A binder for this site on a bacterial inositol-phosphate phosphatase faces a mixed chemical problem. Nonpolar side chains, exposed loop backbone and charges of both signs lie close together, and whatever covers them must make up for the water it displaces.

Target sequence: MDRVRDLDRIEEALTAAAAVLADYTPGFIDATRKSGGDPVTEADEKVDELLREMLPEAGDGWLSEETVDSPARLEAWRVWVVDPLDGTREFVEGIPEWCVSIGLVENGVAVAGGIANLVMDQRVVGSMETGVRLNGTPAAVRPIERIEGAEVLASRSEVRRGEWDHFQDGPITVRPMGSVAYKMALVAAGLADATWTLTPKNEWDVAAGTALVKAAGGVVTYPDGSTPTFNNPDPLIRGLGAGPQGIATAVKGLIS

Starting design, a helical minibinder of 63 residues: LERLRRRVDRLLARFRRLKREYAAAPKGSARARELYRQILATYKEYVKAFYELFAAEQRARRQ

A model of the two together, with the target as the first chain:
């Protein structure tokens, strides 16, 4: 089956990215290469180059944080949507809340993905056809039916800005964490209940996680209930929520 | 769980302090080499503690 081959290639790509990243100590990277508010690292650029050489085949599109975008991908049936290092602030600071994120999009739909947090030895890979595996073991979203007490992974920056303060008395337990892709991978793996974002993100932040959460039996929706589509001309994604079906209505209401 | 969180916080603070001291040390000096060794050792302890906290939080949530 072609999808099994896609997953094998994602696994090989994550392994190759791990080999590149093994040459770096997170939090101890030469900061003289860049300045400004968002850190950029040599590691980020090397992984992007590697994945761009490994993943696309003839006719495939490419969209990543580290590659200058172009309209050529808009005509492709299959597009690789990649964040070579999601959570670069955490990586630079040495906080183990970062990952490599590889998404496969077919005709605007996220159909397969792989997300690896190399320091925590967590690799989540899957597709709509096969389901999801955490380090090779079958995994699924947690089958909760009630929002009360749910562990919700939140953006560190959104929490710092006070955007989650209205939850301090319930119904959820807020857990601040870096990396949008990593948070979605944890939900897909059954290691957290839900996650959502309140501010816009780029497609490469959420494409792999969307495929994985759906493949794991969860849902990913905007506040209006619709599902994100990918390979858009403007790769900006509105705030969205991800989690098990049993709390989807409550999540939709909380992110409105 | 609170003891594990405090350990993680202390290790991260030490990691950051050692990096500042390393940046201030004369390049190639014996002090710089010693600080570099301490940075790597502290990072390994920090990651282990971080993983232990993550695992403990998973066990607590299953209650």
């Amino acid at each position: 089956m072609d999808r099994v081959r896609d997953l094998d290639r994602i696994e090989e790509a994550l392994t190759a990215a791990a080999a590149v990243l093994a040459d770096y100590t997170p939090g101890f990277i030469d900061a003289t290469r860049k300045s400004g508010g968002d850190p950029v690292t040599e590691a980020d650029e090397k992984v992007d180059e590697l994945l761009r050489e490994m993943l696309p085949e003839a006719g495939d599109g490419w969209l990543s944080e580290e590659t200058v975008d172009s309209p050529a991908r808009l005509e492709a049936w299959r597009v690789w949507v990649v964040d070579p290092l999601d959570g670069t602030r955490e990586f630079v600071e040495g906080i183990p809340e970062w990952c490599v994120s590889i998404g496969l999009v077919e005709n605007g739909v996220a159909v397969a993905g792989g997300i690896a947090n190399l320091v925590m030895d967590q690799r989540v890979v899957g597709s709509m056809e096969t389901g999801v595996r955490l380090n090779g073991t079958p995994a699924a979203v947690r089958p909760i039916e009630r929002i009360e007490g749910a562990e919700v992974l939140a953006s560190r920056s959104e929490v710092r800005r006070g955007e989650w303060d209205h939850f301090q008395d319930g119904p959820i337990t807020v857990r601040p964490m870096g990396s949008v892709a990593y948070k979605m991978a944890l939900v897909a793996a059954g290691l957290a209940d839900a996650t959502w974002t309140l501010t816009p993100k780029n497609e490469w932040d959420v494409a792999a996680g969307t495929a994985l959460v759906k493949a794991a039996g969860g849902v990913v929706t905007y506040p209006d209930g619709s599902t994100p589509t990918f390979n858009n001309p403007d790769p900006l994604i509105r705030g969205l929520g991800a989690g098990p079906q049993g709390i989807a209505t409550a999540v939709k209401g909380l992110i409105s | 769980l609170e003891r594990l969180r405090r350990r993680v916080d202390r290790l991260l603070a030490r990691f950051r302090r050692l990096k500042r001291e390393y940046a201030a040390a004369p390049k190639g000096s014996a002090r710089a080499r010693e600080l570099y060794r301490q940075i790597l050792a502290t990072y390994k302890e920090y990651v282990k503690a971080f993983y232990e906290l993550f695992a403990a939080e998973q066990r607590a949530r299953r209650q």

All structures and binding effects here are computed rather than measured, so they may be mistaken. Each mutant is made from the working design, the best so far, and compared with it.

## Mutant 1: position 19

Q: What happens with the edit Lys19 to Arg in the binder's first helix?

A: Predicted binding is weaker, so Lys19 stays. The lysine lies against target Gly27 and Phe28 and hydrogen-bonds to the Gly27 backbone. Arginine keeps the charge, so its broader tip may be the difficulty, but the mutant cannot be placed reliably enough to tell.

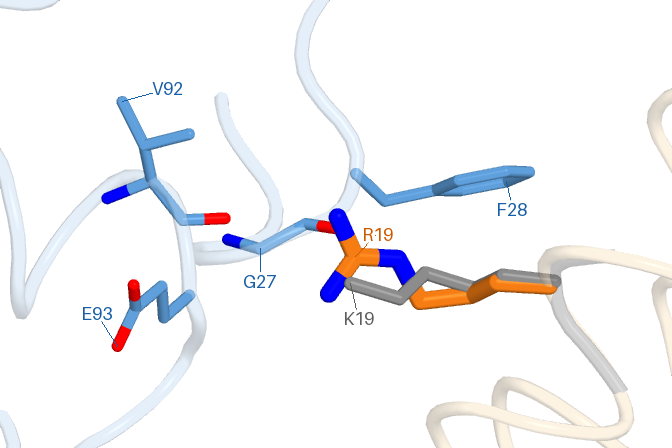
Lys19 to Arg is overlaid on the working design's pose, with the old side chain gray, the new one orange, and target Gly27, Phe28, Val92 and Glu93 blue. Each close-up shows one of several predicted models, with close polar atoms joined by dashes; the text follows the consensus of the predictions, so the two can differ.

## Mutant 2: position 16

Q: How does Arg16 to Glu, a charge reversal in the first helix, fare?

A: It makes predicted binding much weaker and is dropped. Arg16 forms a salt bridge with target Glu93. The mutant's contacts are uncertain, but a glutamate here would probably turn that attraction into repulsion.

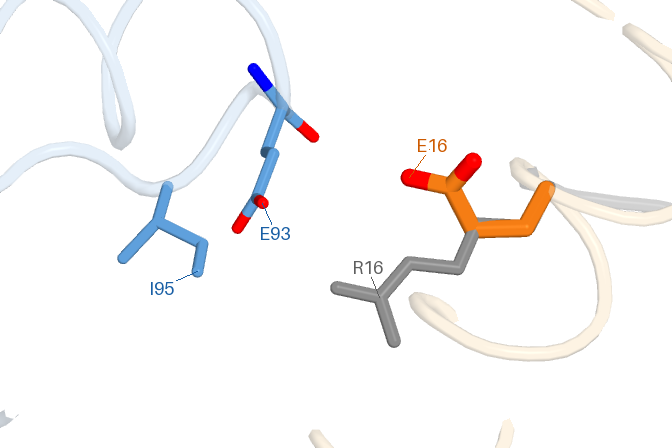
Arg16 to Glu is superimposed on the working design's pose beside target Glu93 and Ile95.

## Mutant 3: position 12

Q: What does Leu12 to Phe do in the first helix?

A: Predicted binding is stronger, and Phe12 enters the working design. Leucine only grazes target Glu93 and Ile95, whereas phenylalanine rests against Ile95. The larger ring seems to reach nonpolar surface that leucine leaves mostly uncovered.

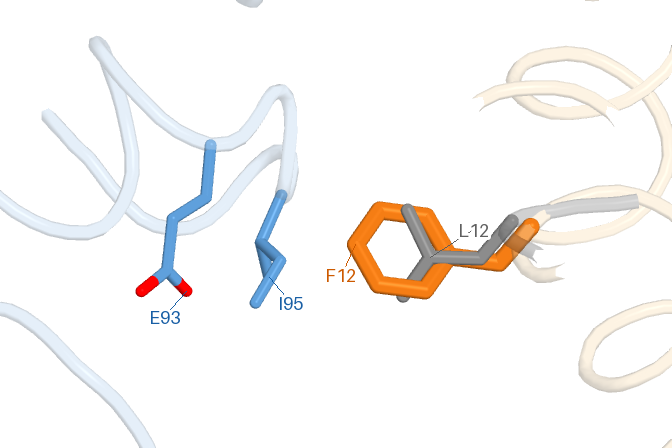
Leu12 to Phe is shown with target Glu93 and Ile95.

## Mutant 4: position 50

Q: In the binder's second helix, what follows from Phe50 to Gln?

A: The mutant has much weaker predicted binding, and Phe50 is retained. Its ring spans target Pro96, Glu97 and Met120. No dependable arrangement emerges with glutamine, whose polar amide is probably a poor substitute against proline and methionine.

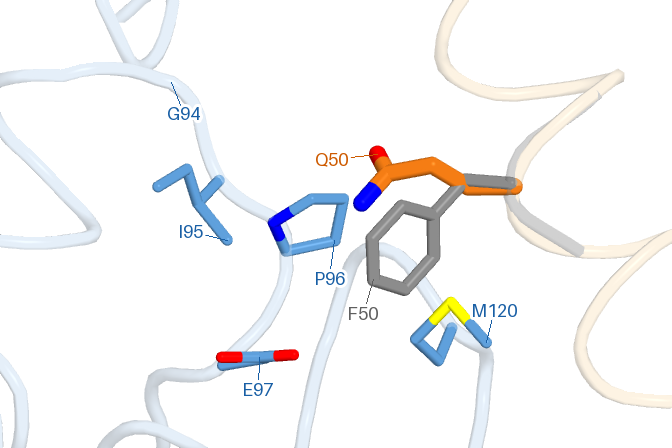
Phe50 to Gln is laid onto the working design's pose near target Pro96, Glu97 and Met120.

## Mutant 5: position 58

Q: What is the effect of Gln58 to Lys, toward the end of the second helix?

A: Predicted binding becomes far weaker, so Gln58 remains. The glutamine hydrogen-bonds to target Arg142 and to the backbone of target Leu191, a residue it also leans on. Where lysine would sit is unclear, but it cannot accept a hydrogen bond as an amide can, and its charge may repel Arg142.

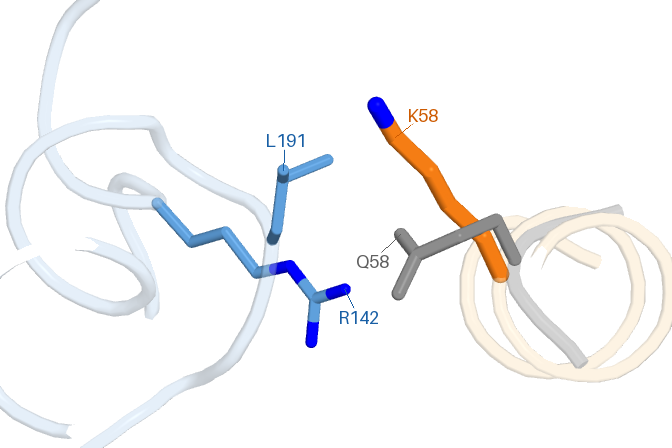
Gln58 to Lys is overlaid on the working design's pose with target Arg142 and Leu191.

## Mutant 6: position 57

Q: How does the design respond to Glu57 to Lys in the second helix?

A: Binding is predicted to be much weaker, and the edit is set aside. Glu57 makes a salt bridge with target Arg175. Lysine would bring two positive charges together, a likely explanation, although the mutant has no trustworthy modelled position.

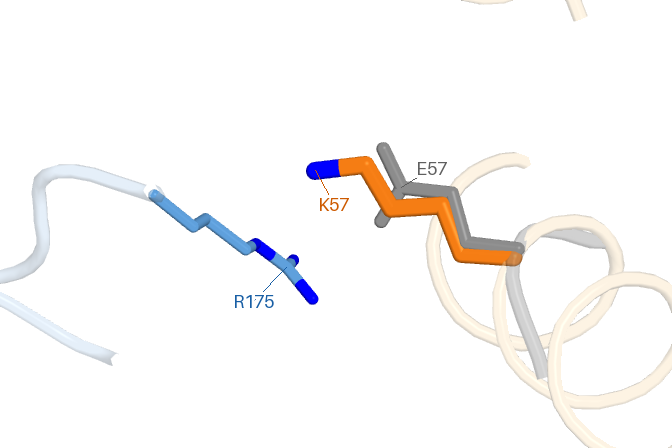
Glu57 to Lys is placed on the working design's pose next to target Arg175.

## Mutant 7: position 50

Q: What comes of Phe50 to Gly in the second helix?

A: Predicted binding is far weaker, and Phe50 again stays. Glycine has no side chain to cover target Pro96, Glu97 and Met120, and it tends to loosen helices. This complex is also uncertain, but since helix-friendly glutamine fares badly too, loss of the ring is the likely common cause.

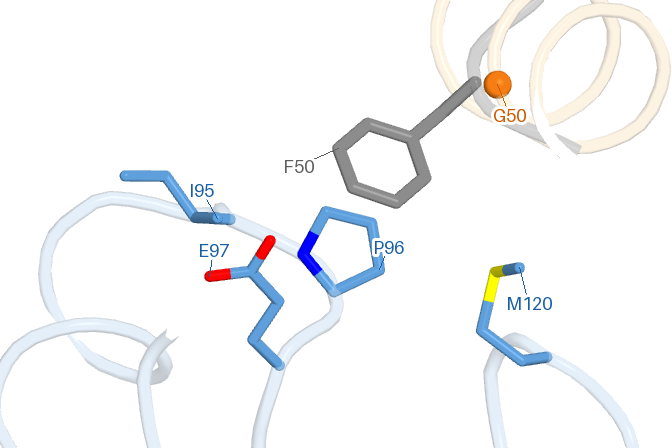
Phe50 to Gly is superimposed on the working design's pose by target Ile95, Pro96, Glu97 and Met120.

## Mutant 8: position 39

Q: How does Ile39 to Leu, in the second helix, compare with the working design?

A: Its predicted binding is much weaker, so Ile39 is kept. Isoleucine presses against target Phe28. Leucine has the same size but branches farther from the backbone, so exact shape may matter here. With no reliable placement for the mutant, the contacts do not explain so large a loss.

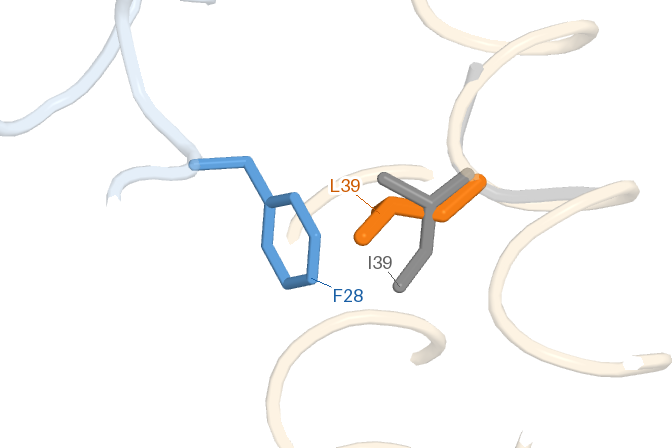
Ile39 to Leu is laid onto the working design's pose beside target Phe28.

## Mutant 9: position 36

Q: What happens with Tyr36 to Arg, early in the second helix?

A: The edit gives stronger predicted binding and is carried forward. Both side chains lie against target Phe28, so the contacts offer no clear reason. Arginine's flat, positive tip can interact favorably with an aromatic ring, but that is only a possibility here.

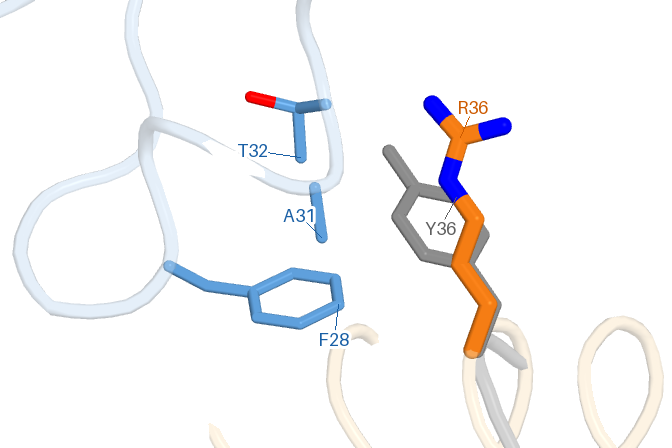
Tyr36 to Arg appears with target Phe28, Ala31 and Thr32.

## Mutant 10: position 47

Q: What does Val47 to Ile do in the middle of the second helix?

A: Predicted binding is about the same, and the working design keeps Val47. Valine touches target Val119, while isoleucine holds that contact and also reaches target Pro96. The added contact may be worth little because binder Phe50 already lies against that proline.

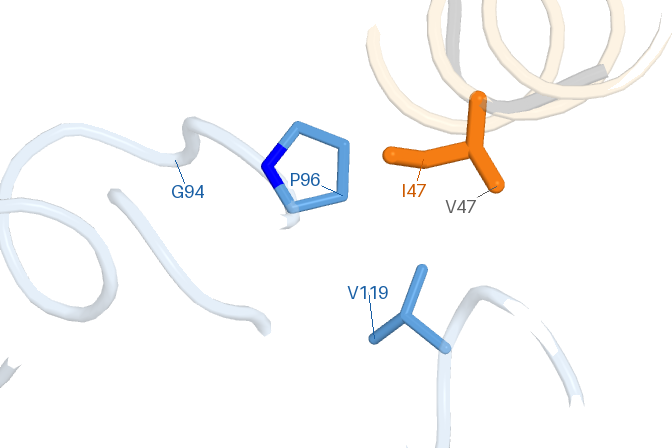
Val47 to Ile is drawn with target Gly94, Pro96 and Val119.

## Mutant 11: position 54

Q: Farther along the second helix, how does Phe54 to Gln fare?

A: Much weaker predicted binding leaves Phe54 in place. The ring sits on a nonpolar patch of target Met120, Leu186 and Leu191. Glutamine still touches Met120 and hydrogen-bonds to target Gln122 and Tyr182, but gives up the leucines. Binder Gln58 also loses its hydrogen bonds to target Arg142 and Leu191, while binder Tyr43 gains contact with target Gly94. The new polar bonds apparently cannot repay these losses.

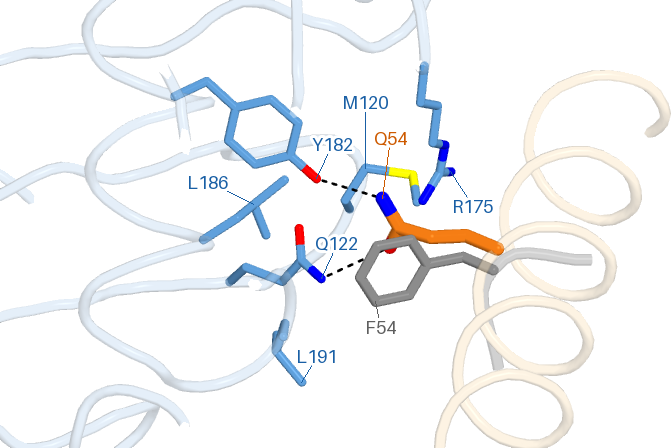
Phe54 to Gln is shown among target Met120, Gln122, Tyr182, Leu186 and Leu191.

## Mutant 12: position 51

Q: What is the result of Tyr51 to Lys in the second helix?

A: Binding is predicted to be stronger, and Lys51 joins the working design. Tyrosine simply rests on target Met120. Lysine preserves that contact while adding a hydrogen bond to the backbone of target Val119 and a salt bridge with target Asp121. Its hydrocarbon stem and charged tip seem to suit a place where nonpolar surface meets a polar rim.

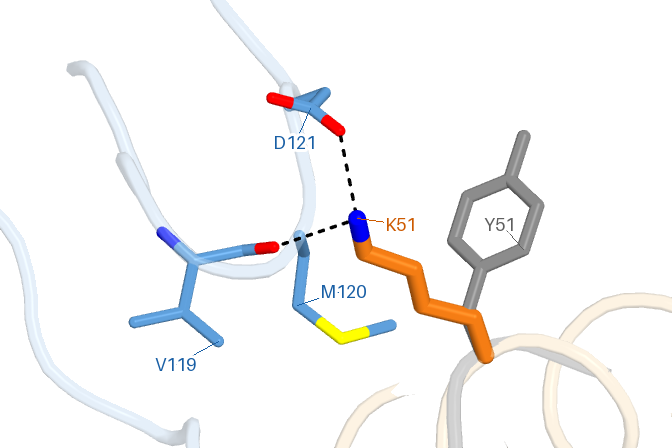
Tyr51 to Lys is seen beside target Val119, Met120 and Asp121.

## Mutant 13: position 43

Q: What follows from Tyr43 to Gln in the second helix?

A: Predicted binding is much weaker, so Tyr43 stays. In the working design, tyrosine covers target Thr25 and Pro26, and glutamine trades this for a hydrogen bond to the Pro26 backbone. Binder Leu40 gains contact with target Phe28, but binder Lys19 and Tyr22 lose theirs, and binder Phe15 leaves target Gly27. The ring may help seat this whole target loop.

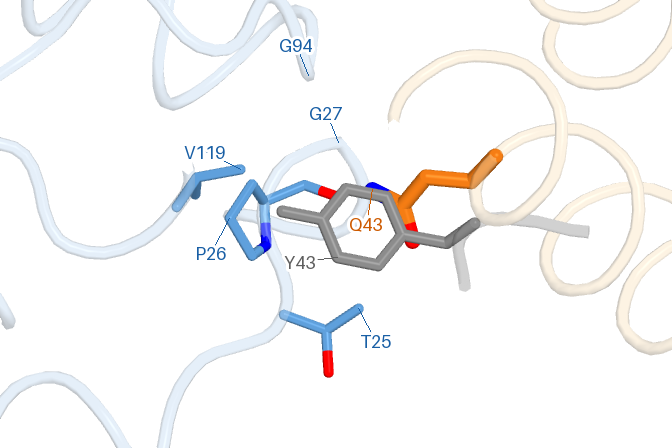
Tyr43 to Gln is pictured with target Thr25, Pro26, Gly27 and Gly94.

## Mutant 14: position 15

Q: Back in the first helix, what does Phe15 to Arg do?

A: This mutant shows weaker predicted binding and is not kept. Both residues touch target Gly27, and arginine adds a hydrogen bond to the backbone of target Pro26. However, binder Lys19 loses its contact with target Phe28 and the hydrogen bond it now makes to the backbone of target Glu93. Binder Leu40 also shifts from target Thr25 to Phe28. These disturbances plausibly outweigh the new bond.

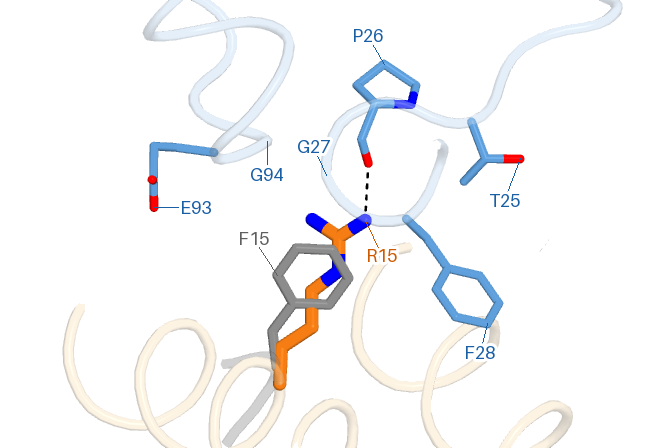
Phe15 to Arg is shown near target Pro26, Gly27, Phe28 and Glu93.

## Mutant 15: position 46

Q: How does Tyr46 to Gln in the second helix turn out?

A: Predicted binding comes out weaker, and Tyr46 remains. The ring's contact with target Pro96 gives way to a hydrogen bond to the backbone of target Gly94. Elsewhere, binder Lys19 moves a backbone hydrogen bond from target Glu93 to Val92, and binder Arg36 meets target Asp30 in a salt bridge. Covering the proline appears to be worth more than these polar gains.

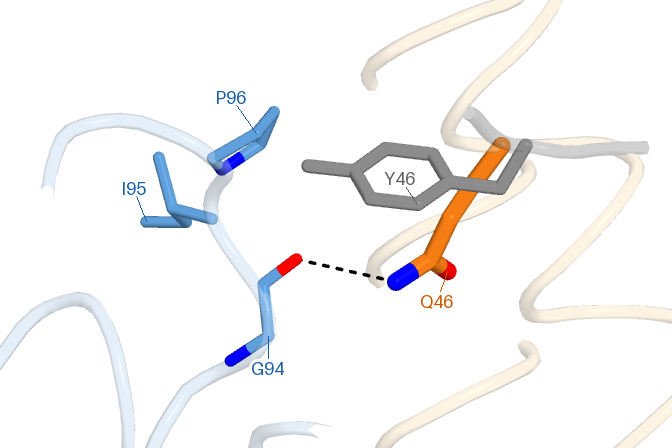
Tyr46 to Gln appears alongside target Gly94, Ile95 and Pro96.

## Mutant 16: position 12

Q: What is the effect of Phe12 to Tyr in the first helix?

A: Predicted binding is essentially unchanged, so Phe12 is kept. Either ring lies against target Ile95. Tyrosine adds a hydrogen bond to the backbone of target Glu93 while binder Lys19 loses its own bond there, so the changes may cancel.

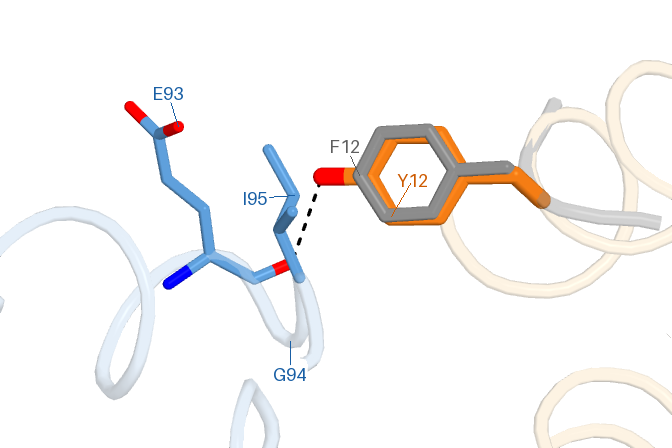
Phe12 to Tyr is drawn with target Glu93, Gly94 and Ile95.

## Mutant 17: position 57

Q: What happens with Glu57 to Gln in the second helix?

A: There is little change in predicted binding, and Glu57 stays. The salt bridge with target Arg175 becomes a hydrogen bond, and binder Lys19 loses its bond to the backbone of target Glu93. Taken with the lysine mutant, this suggests that Arg175 needs a compatible polar partner, which need not be negatively charged.

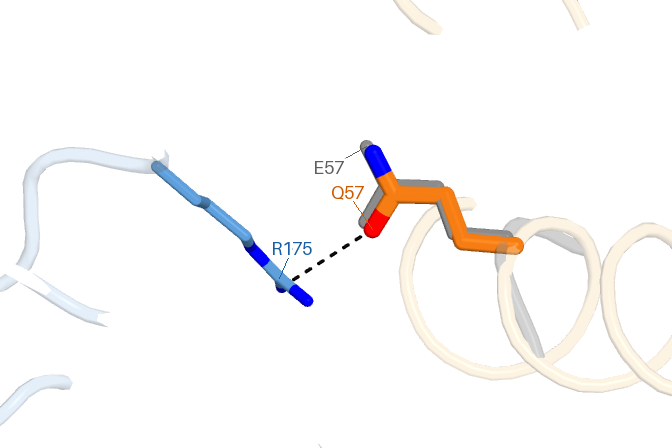
Glu57 to Gln is shown next to target Arg175.

## The final design

The best design carries Leu12 to Phe, Tyr36 to Arg and Tyr51 to Lys, and its predicted binding is much stronger than that of the start.

Final sequence: LERLRRRVDRLFARFRRLKREYAAAPKGSARARELRRQILATYKEYVKAFKELFAAEQRARRQ

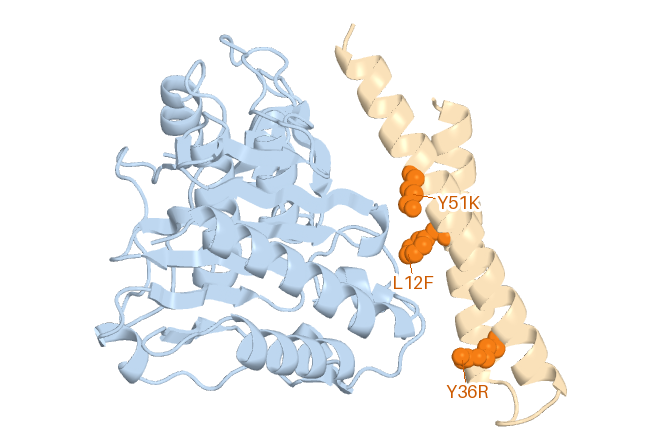
The whole final complex is shown with the target pale blue, the binder pale orange and the side chains that differ from the start as orange spheres.

## What this target wants

The predictions favor aromatic rings over the target's nonpolar patches: binder Phe50 on Pro96 and Met120, Phe54 on Met120, Leu186 and Leu191, and Tyr43 on Thr25 and Pro26. Rings are also preferred at binder positions 12, 15 and 46. Against target Phe28, they favor isoleucine over leucine at binder position 39 and arginine over tyrosine at 36, while position 47 accepts valine or isoleucine.

Among the binder's polar residues, the predictions favor Arg16 opposite target Glu93, Lys19 for loop backbone, Lys51 by target Asp121, Gln58 by target Arg142, and glutamate or glutamine at 57 for target Arg175. They argue against setting like charges together at binder positions 16, 57 and 58, against assuming that similar side chains are interchangeable at 19 and 39, and against giving up a ring's nonpolar contacts for hydrogen bonds alone.